**Nineteen Questions About a Minibinder's Grip on a SpoU-Type Methyltransferase Domain**

The target is a tRNA/rRNA methyltransferase SpoU type domain-containing protein from Bacteria.

Target sequence: MLAAQSQPLLLLLEGVEDAQHLGYLLRTAEALGAHAVLLKKHLWNFDETAVARASSGAFERLPLVKFSEVSQLRVLTKREVKLWGCIAGARRSVYDLDLTGPVALAVGGEKRGLSGKLRERCDGFVRIPMSENSASSLALTHAACLLLGEAFRQRQAQRVEKGG
Starting minibinder sequence: GDEERIKELFARLYELHRIAAAGKATKEHPDEAVEIIRELFRLVDKSGSLDAEEEHLDLVVMVAEDKAAAQ

A model of the two together, with the target as the first chain:
Amino acid sequence: MLAAQSQPLLLLLEGVEDAQHLGYLLRTAEALGAHAVLLKKHLWNFDETAVARASSGAFERLPLVKFSEVSQLRVLTKREVKLWGCIAGARRSVYDLDLTGPVALAVGGEKRGLSGKLRERCDGFVRIPMSENSASSLALTHAACLLLGEAFRQRQAQRVEKGG
Amino acid sequence: GDEERIKELFARLYELHRIAAAGKATKEHPDEAVEIIRELFRLVDKSGSLDAEEEHLDLVVMVAEDKAAAQ
């Protein structure tokens, strides 16, 4: 069945505050096989021209949609896409999660992380393991790249991209 | 006008989805779907209603599914 064979990889971002960094992330997200980016509206719109310039064309090729309310994410439930939030306190490592099915990976800002409402909506949580003595949190863009990198690695191992 | 163009774009987008659902999508079909989505968002950007936002979100997820299936 088409739904069982489709393996969308979505990136959901909350707390983006820098258009240039978003543009750089879009380029990397496209390269790592993301099929779309869902952007939670924060306070106000940022400069789309700056995003496009930083993205080296990815802004034109990778669908990006903004949304205002977490309740609108019921579209993911409708389409059987699981939403996994990245938080430092999660028990499960991203490296232990099967990322080859329909999935959206949610990343929050460095300072506040994912909002409570968004965490309540997530179907589960993962952490990015770091060295034992690290006190640092990861910037949104770096966490997103690491999550997408692992998803890409798993999907390439399954040969889902070119073998059709 | 814009209303007529919006209707044409929705009709074509759902046609591309039907082609993908039938297993007949070419490599170019997802690219066309992305271009349609971009034009739709420019034309309807003025409304901003929560229902419109949810519809746009659903379209993007649908296109993402079709893009993934075409790979």

Every structure and every outcome below is computed, with variants judged on their predicted interfaces; nothing here is measured.

1. How does the double mutation V34R with R38Y change affinity for the target? Probably lowers it, by a wide margin, so the starting design remains the working design. Both residues sit on the binder's helix 2. V34 rests against target R61 and P63, while R38 touches E60 and hydrogen-bonds to the backbone of F59. Neither R34 nor Y38 keeps a lasting contact, and the whole pose shifts. R34 would bring positive charge towards target R61, which may contribute, but the two changes cannot be separated.

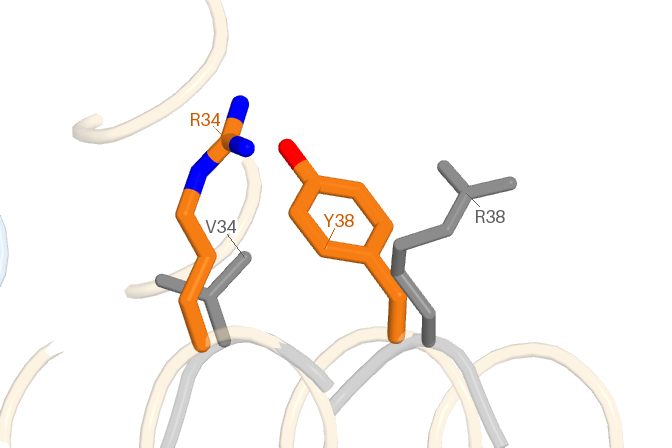
Close-up of V34R and R38Y, with the old binder laid onto the new pose; here and in later close-ups the old side chain is gray, the new one orange and the target's residues blue, though no target residue is close enough to be drawn in this one. Each close-up shows one of several predicted models, with close polar atoms joined by dashes; the text counts only contacts that most of the models share.

2. Rank the pair R38K and E65P against the working design: which binds the target more strongly? The working design does, by a large predicted margin, and it stays. K38 still touches target E60 but loses the hydrogen bond to the backbone of F59. On helix 3, E65 has a salt bridge with target R79 and a backbone hydrogen bond to S6; P65 keeps only the contact with P8. Proline carries no charge and fits poorly within a helix, a likely part of the trouble, though R38K may share in it.

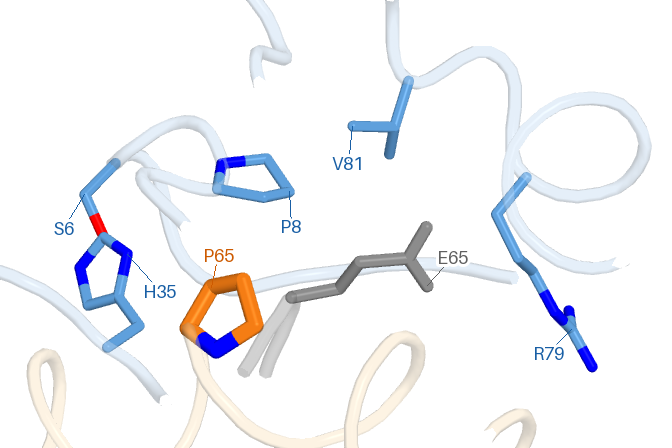
Close-up of E65P, with target residues S6, P8, H35, R79 and V81.

3. Would D58F help or hurt the interaction with the target? Hurt, and badly, according to the prediction; the mutation is dropped. D58, on helix 3, touches target V75 and forms salt bridges with K78 and R79. F58 still lies against V75 and R79, but both salt bridges are gone. The likely reason is charge: an aromatic ring cannot replace an acid facing two basic residues.

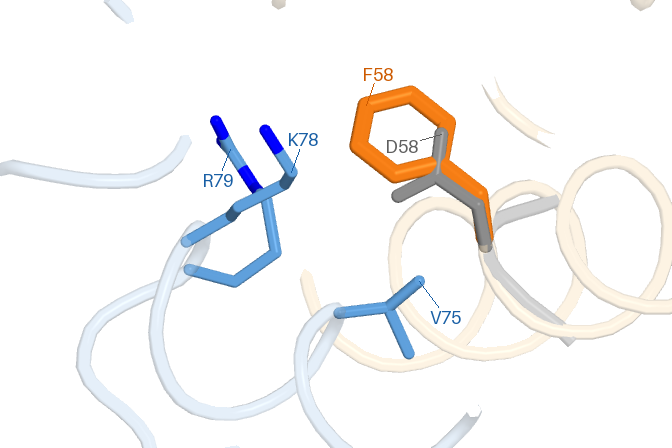
Close-up of D58F, with target residues V75, K78 and R79.

4. Quick sanity check on L57F: gain, loss, or wash? Loss, and a large one by prediction, so L57 stays. This helix 3 leucine touches target L38, F67, Q72 and V75. F57 keeps all four and adds V65 and L73, so counting contacts at this position would mislead. Nearby, L50 loses its backbone hydrogen bond to Q72 and E53 loses its bond to the backbone of S68. Perhaps the bulkier ring crowds its neighbours.

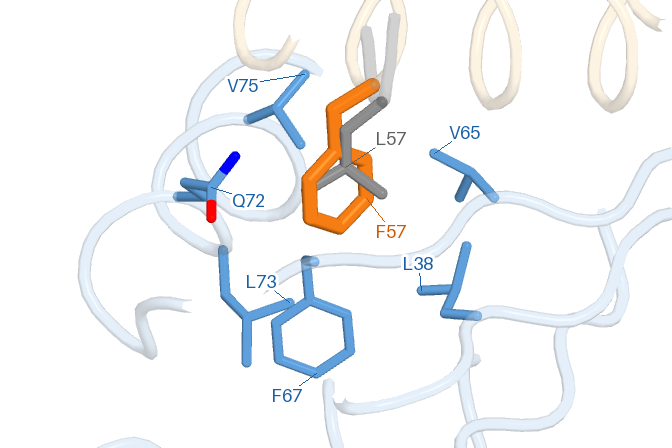
Close-up of L57F, with target residues L38, V65, F67, Q72, L73 and V75.

5. Is the binding of the binder to the target lower or higher after V61E? Lower, by a wide predicted margin, and the working design is unchanged. V61 sits on helix 3 against target L10, L76 and R79. The model cannot place E61 with any confidence, so its new contacts are unknown. A plausible reading is that a charged side chain is poorly suited to a site next to two leucines, even with R79 close by.

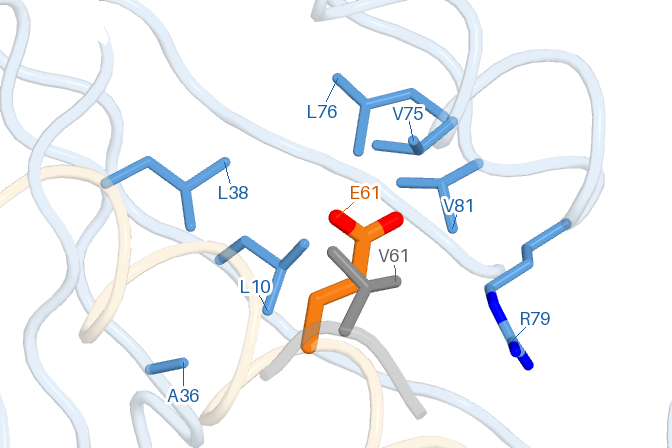
Close-up of V61E, with the variant laid onto the earlier design's pose and target residues L10, A36, L38, V75, L76, R79 and V81.

6. How does L57E change affinity for the target? Probably lowers it, again by a lot, so L57 is retained. In the working design, L57 lies against target L38, F67, Q72 and V75, a mostly greasy set of neighbours. The predicted position of E57 is too uncertain to read contacts from. Putting a negative charge among those nonpolar side chains is the likely problem.

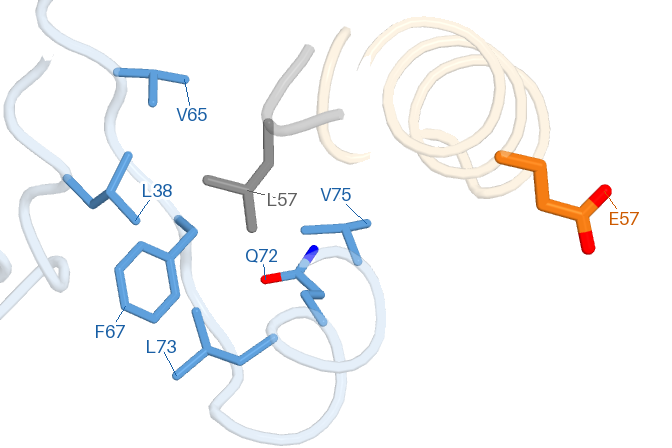
Close-up of L57E, with the variant laid onto the earlier design's pose and target residues L38, V65, F67, Q72, L73 and V75.

7. Rank E54P against the working design: which binds the target more strongly? The working design, by a large predicted margin; E54 stays. On helix 3, E54 touches target Q72, R74 and V75 and forms a salt bridge with R74. P54 keeps just a faint contact with Q72. Nearby, L50 loses its backbone hydrogen bond to Q72 and E53 its salt bridge with K41. The acid's charge is gone, and proline probably disturbs the helix as well.

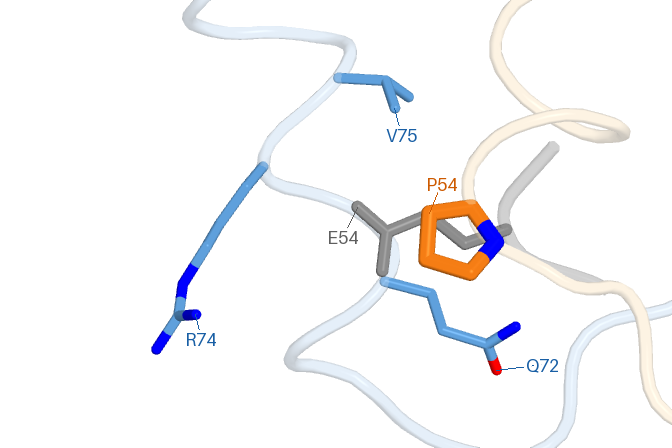
Close-up of E54P, with target residues Q72, R74 and V75.

8. Would M62D together with A68H help or hurt the interaction with the target? Hurt, severely, in the prediction, and neither mutation is kept. Both positions are on helix 3. M62 rests on target R79, and D62 gains a salt bridge with that same residue. A68 touches Q7, P8 and H35, whereas H68 reaches only S6. The pose moves, and L57 loses its contact with F67. Histidine's extra size may not fit where alanine did, but the pair leaves the blame unassigned.

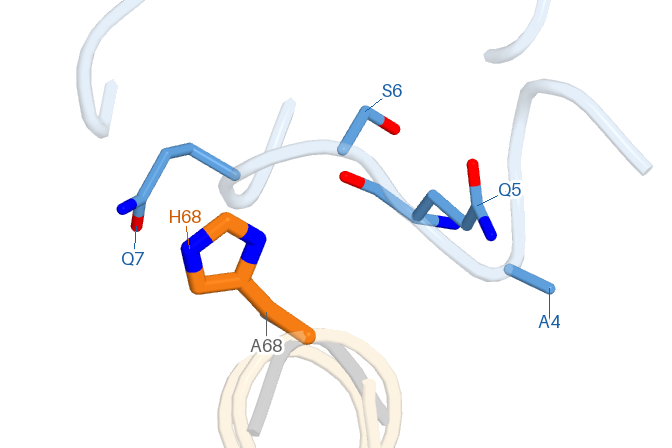
Close-up of A68H, with the old binder laid onto the new pose and target residues A4, Q5, S6 and Q7.

9. Quick sanity check on F41M plus V61K: gain, loss, or wash? Loss, predicted to be large, so both original residues stay. F41, on helix 2, lies against target V65; V61, on helix 3, meets L10, L76 and R79. Neither M41 nor K61 is placed confidently, so the contacts explain little. A positive charge near R79 and two leucines looks unfavourable, though F41M may also contribute.

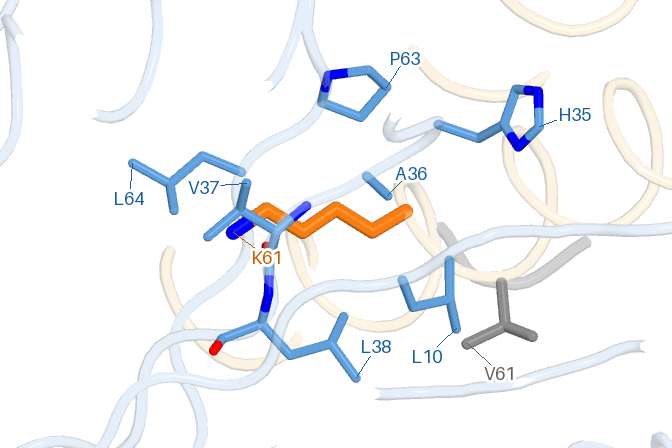
Close-up of V61K, with the variant laid onto the earlier design's pose and target residues L10, H35, A36, V37, L38, P63 and L64.

10. Is the binding of the binder to the target lower or higher after V61Q? Lower, and by a wide margin in the prediction; V61 remains. Glutamine is polar but uncharged, so this trial asks whether the position tolerates polarity without charge. Q61 has no reliable predicted position, while the valine it replaces touches target L10, L76 and R79. Polarity alone seems unwelcome beside those leucines.

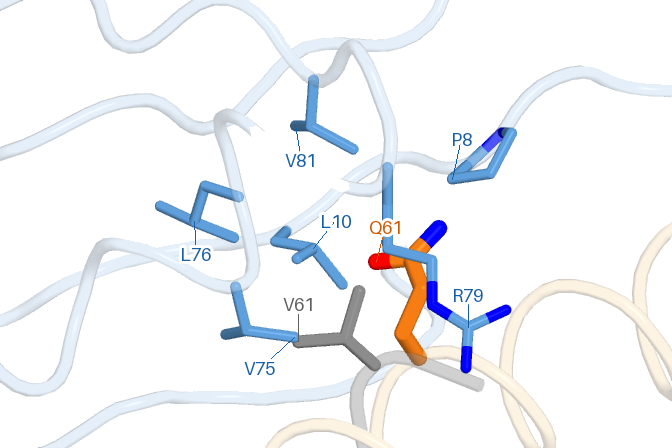
Close-up of V61Q, with target residues P8, L10, V75, L76, R79 and V81.

11. How does the pair V60G and V61A change affinity for the target? Probably lowers it, by a lot, and the working design is still the starting one. These neighbours on helix 3 each make nonpolar contacts: V60 with target V65, V61 with L10 and L76 as well as R79. Neither G60 nor A61 can be placed with confidence. Both mutations trim away greasy surface, which may be the cost, but their separate shares are unknown.

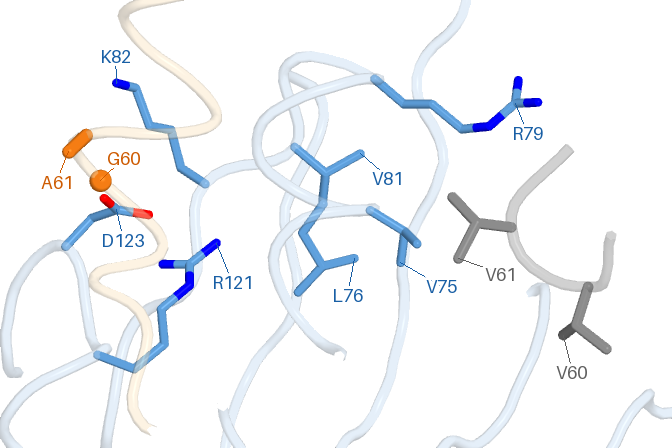
Close-up of V61A and V60G, with the variant laid onto the earlier design's pose and target residues V75, L76, R79, V81, K82, R121 and D123.

12. Rank M62Q against the working design: which binds the target more strongly? The variant appears stronger in the prediction, a plain improvement, so Q62 is carried forward. M62 only rests against target R79; Q62 keeps that contact and adds a hydrogen bond to it. Elsewhere, I37 gains P63 and F41 gains E48 and L64, while R38 loses its bond to the backbone of F59. A polar side chain probably suits a basic neighbour better than methionine does.

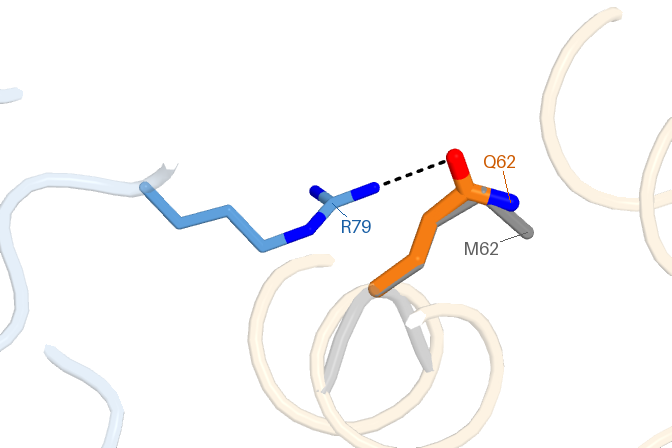
Close-up of M62Q, with target residue R79.

13. Would R38L with L57A help or hurt the interaction with the target? Hurt, by a large predicted margin; the working design, now with Q62, stays put. The binder's new L38 touches target E48 and F59 instead of E60. A57 reaches only V65, giving up the target's own L38 along with F67, Q72 and V75. V34 and I37 also lose P63. Alanine is probably too small to fill leucine's place, though R38L prevents a clean verdict.

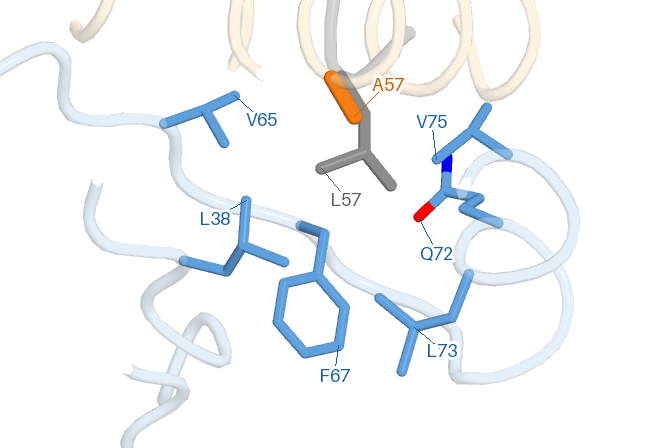
Close-up of L57A, with target residues L38, V65, F67, Q72, L73 and V75.

14. Quick sanity check on L50A: gain, loss, or wash? Wash, as far as the prediction can tell, and L50 is kept. In the working design this helix 3 residue holds target Q72 through a backbone hydrogen bond, and A50 does the same. Since the bond doesn't depend on the side chain, trimming that side chain would be expected to matter little.

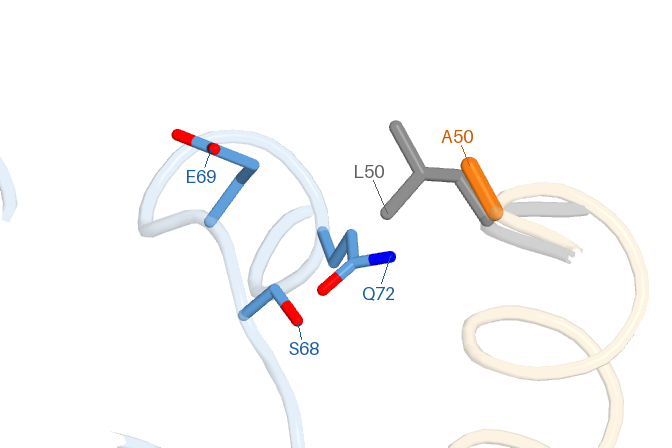
Close-up of L50A, with target residues S68, E69 and Q72.

15. Is the binding of the binder to the target lower or higher after P30F and H56F together? Higher, a plain predicted gain, so both F30 and F56 are carried forward. Position 30, on helix 2, makes no lasting contact with the target before or after. Position 56, on helix 3, touches target V65 both times, and L57 now reaches V65 too. K67 loses H35 and P63. Phenylalanine is greasier than histidine and may suit V65 better, but the trial doesn't show which mutation matters.

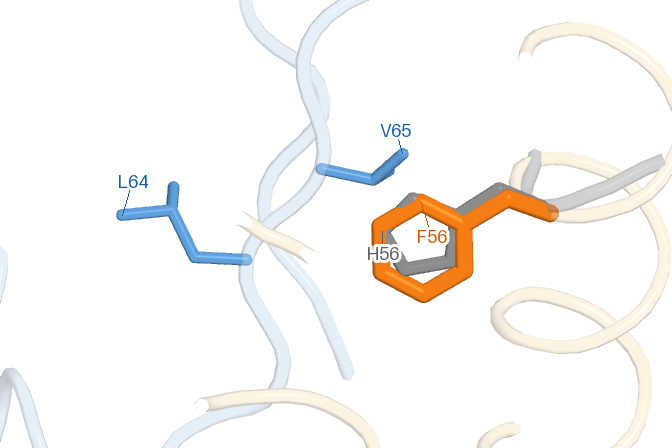
Close-up of H56F, with target residues L64 and V65.

16. How does the pair E53I and E65M change affinity for the target? Probably leaves it unchanged, so neither is adopted. That is surprising at E53, which has a salt bridge with target K41 and hydrogen bonds to S68 and Q72; I53 merely touches F67 and Q72. M65 loses E65's salt bridge with R79 but still touches P8 and R79, and gains a backbone hydrogen bond to S6. Greasy contact may offset the lost polar bonds, though the contacts don't settle it.

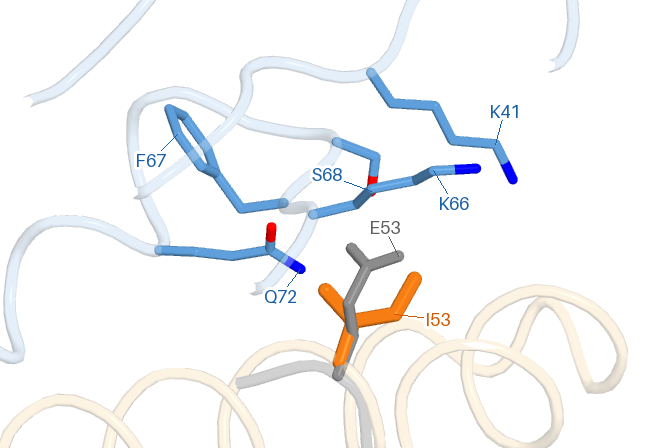
Close-up of E53I, with target residues K41, K66, F67, S68 and Q72.

17. Rank F56V with E65D against the working design: which binds the target more strongly? Neither; they look equivalent in the prediction, and F56 and E65 stay. V56 has only a slight contact with target V65. D65 loses P8 and the salt bridge with R79 but hydrogen-bonds to S6. Around them, V34 gains E60, while I37 loses P63. Aspartate is shorter than glutamate, which may explain the lost reach to R79; why the total holds level is unclear.

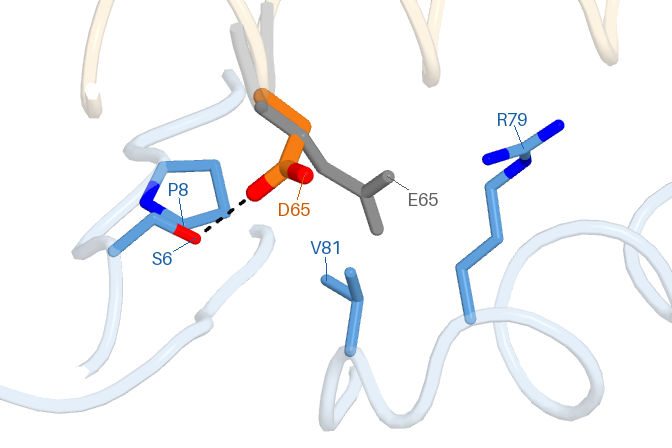
Close-up of E65D, with target residues S6, P8, R79 and V81.

18. Would D58E help or hurt the interaction with the target? Neither, really, by prediction, and D58 is kept. E58 preserves the salt bridges with target K78 and R79 and the contact with V75. V61 loses its touch on L76, at no visible cost. The two acids share the same charge, which is probably why they are interchangeable here.

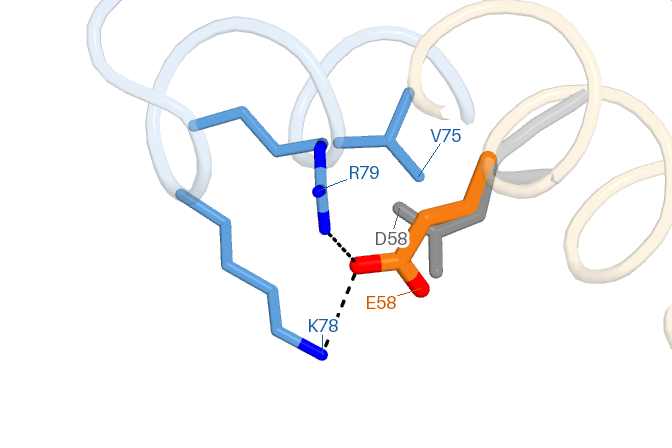
Close-up of D58E, with target residues V75, K78 and R79.

19. Quick sanity check on R38Q plus E53P: gain, loss, or wash? Loss, a large one in the prediction, so both are rejected. Q38 leaves target E60 but hydrogen-bonds to the backbone of F59. P53 gives up the salt bridge with K41 and the bonds to S68, keeping a faint contact with Q72. F41 also loses E48, L64 and V65. Proline within helix 3 is a likely culprit, though R38Q is not cleared.

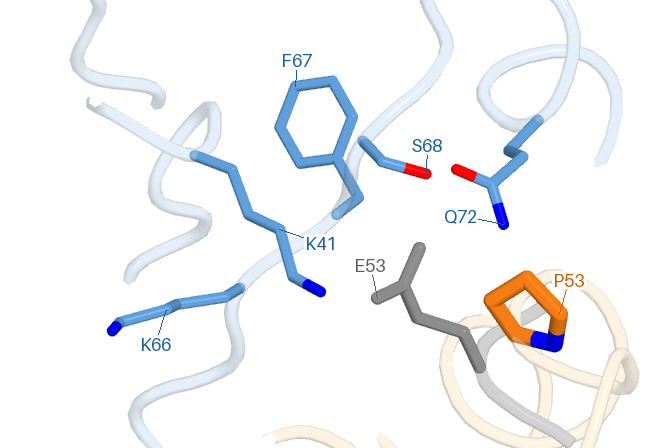
Close-up of E53P, with target residues K41, K66, F67, S68 and Q72.

Which design finishes ahead? The one from trial 15: the starting design plus M62Q, P30F and H56F, predicted to be far better than the start.

Final sequence: GDEERIKELFARLYELHRIAAAGKATKEHFDEAVEIIRELFRLVDKSGSLDAEEEFLDLVVQVAEDKAAAQ

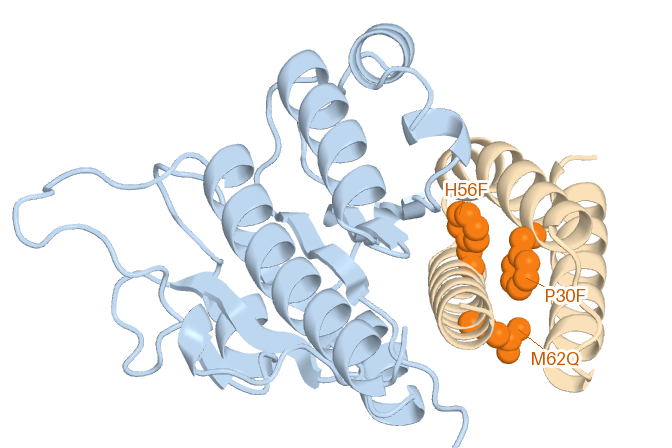
The whole final complex, with the target pale blue, the binder pale orange and the side chains that differ from the start shown as orange spheres.

What does this target want from a binder? The predictions favor a helix 3 with a greasy core and charged or polar residues around it. Position 57 calls for leucine: phenylalanine and glutamate each cost a lot alone, and alanine does so in company. Position 61 favors valine against target L10 and L76; glutamate and glutamine fail alone, lysine and alanine in pairs.

Around that core, the target's basic residues reward matching partners. Position 58 needs an acid for K78 and R79, and aspartate and glutamate serve equally. Position 62 favors glutamine over methionine beside R79. E54 pairs with R74, and its only tested replacement, proline, fares badly.

Other positions look more forgiving. L50 can shrink to alanine because its backbone makes the bond. E53 and E65 tolerate some replacements in paired trials, despite their salt bridges. F56 may help against V65, but its gain arrives with P30F, and F56V alongside E65D costs nothing visible.

On helix 2, V34, F41 and R38 are best left alone for now: every mutation there accompanies a large predicted loss, but never by itself. Above all, avoid proline within helix 3, which coincides with a large loss at 53, 54 and 65, though only position 54 tests it alone. And don't judge a mutation by its new contacts only: L57F gains some and still ranks far behind.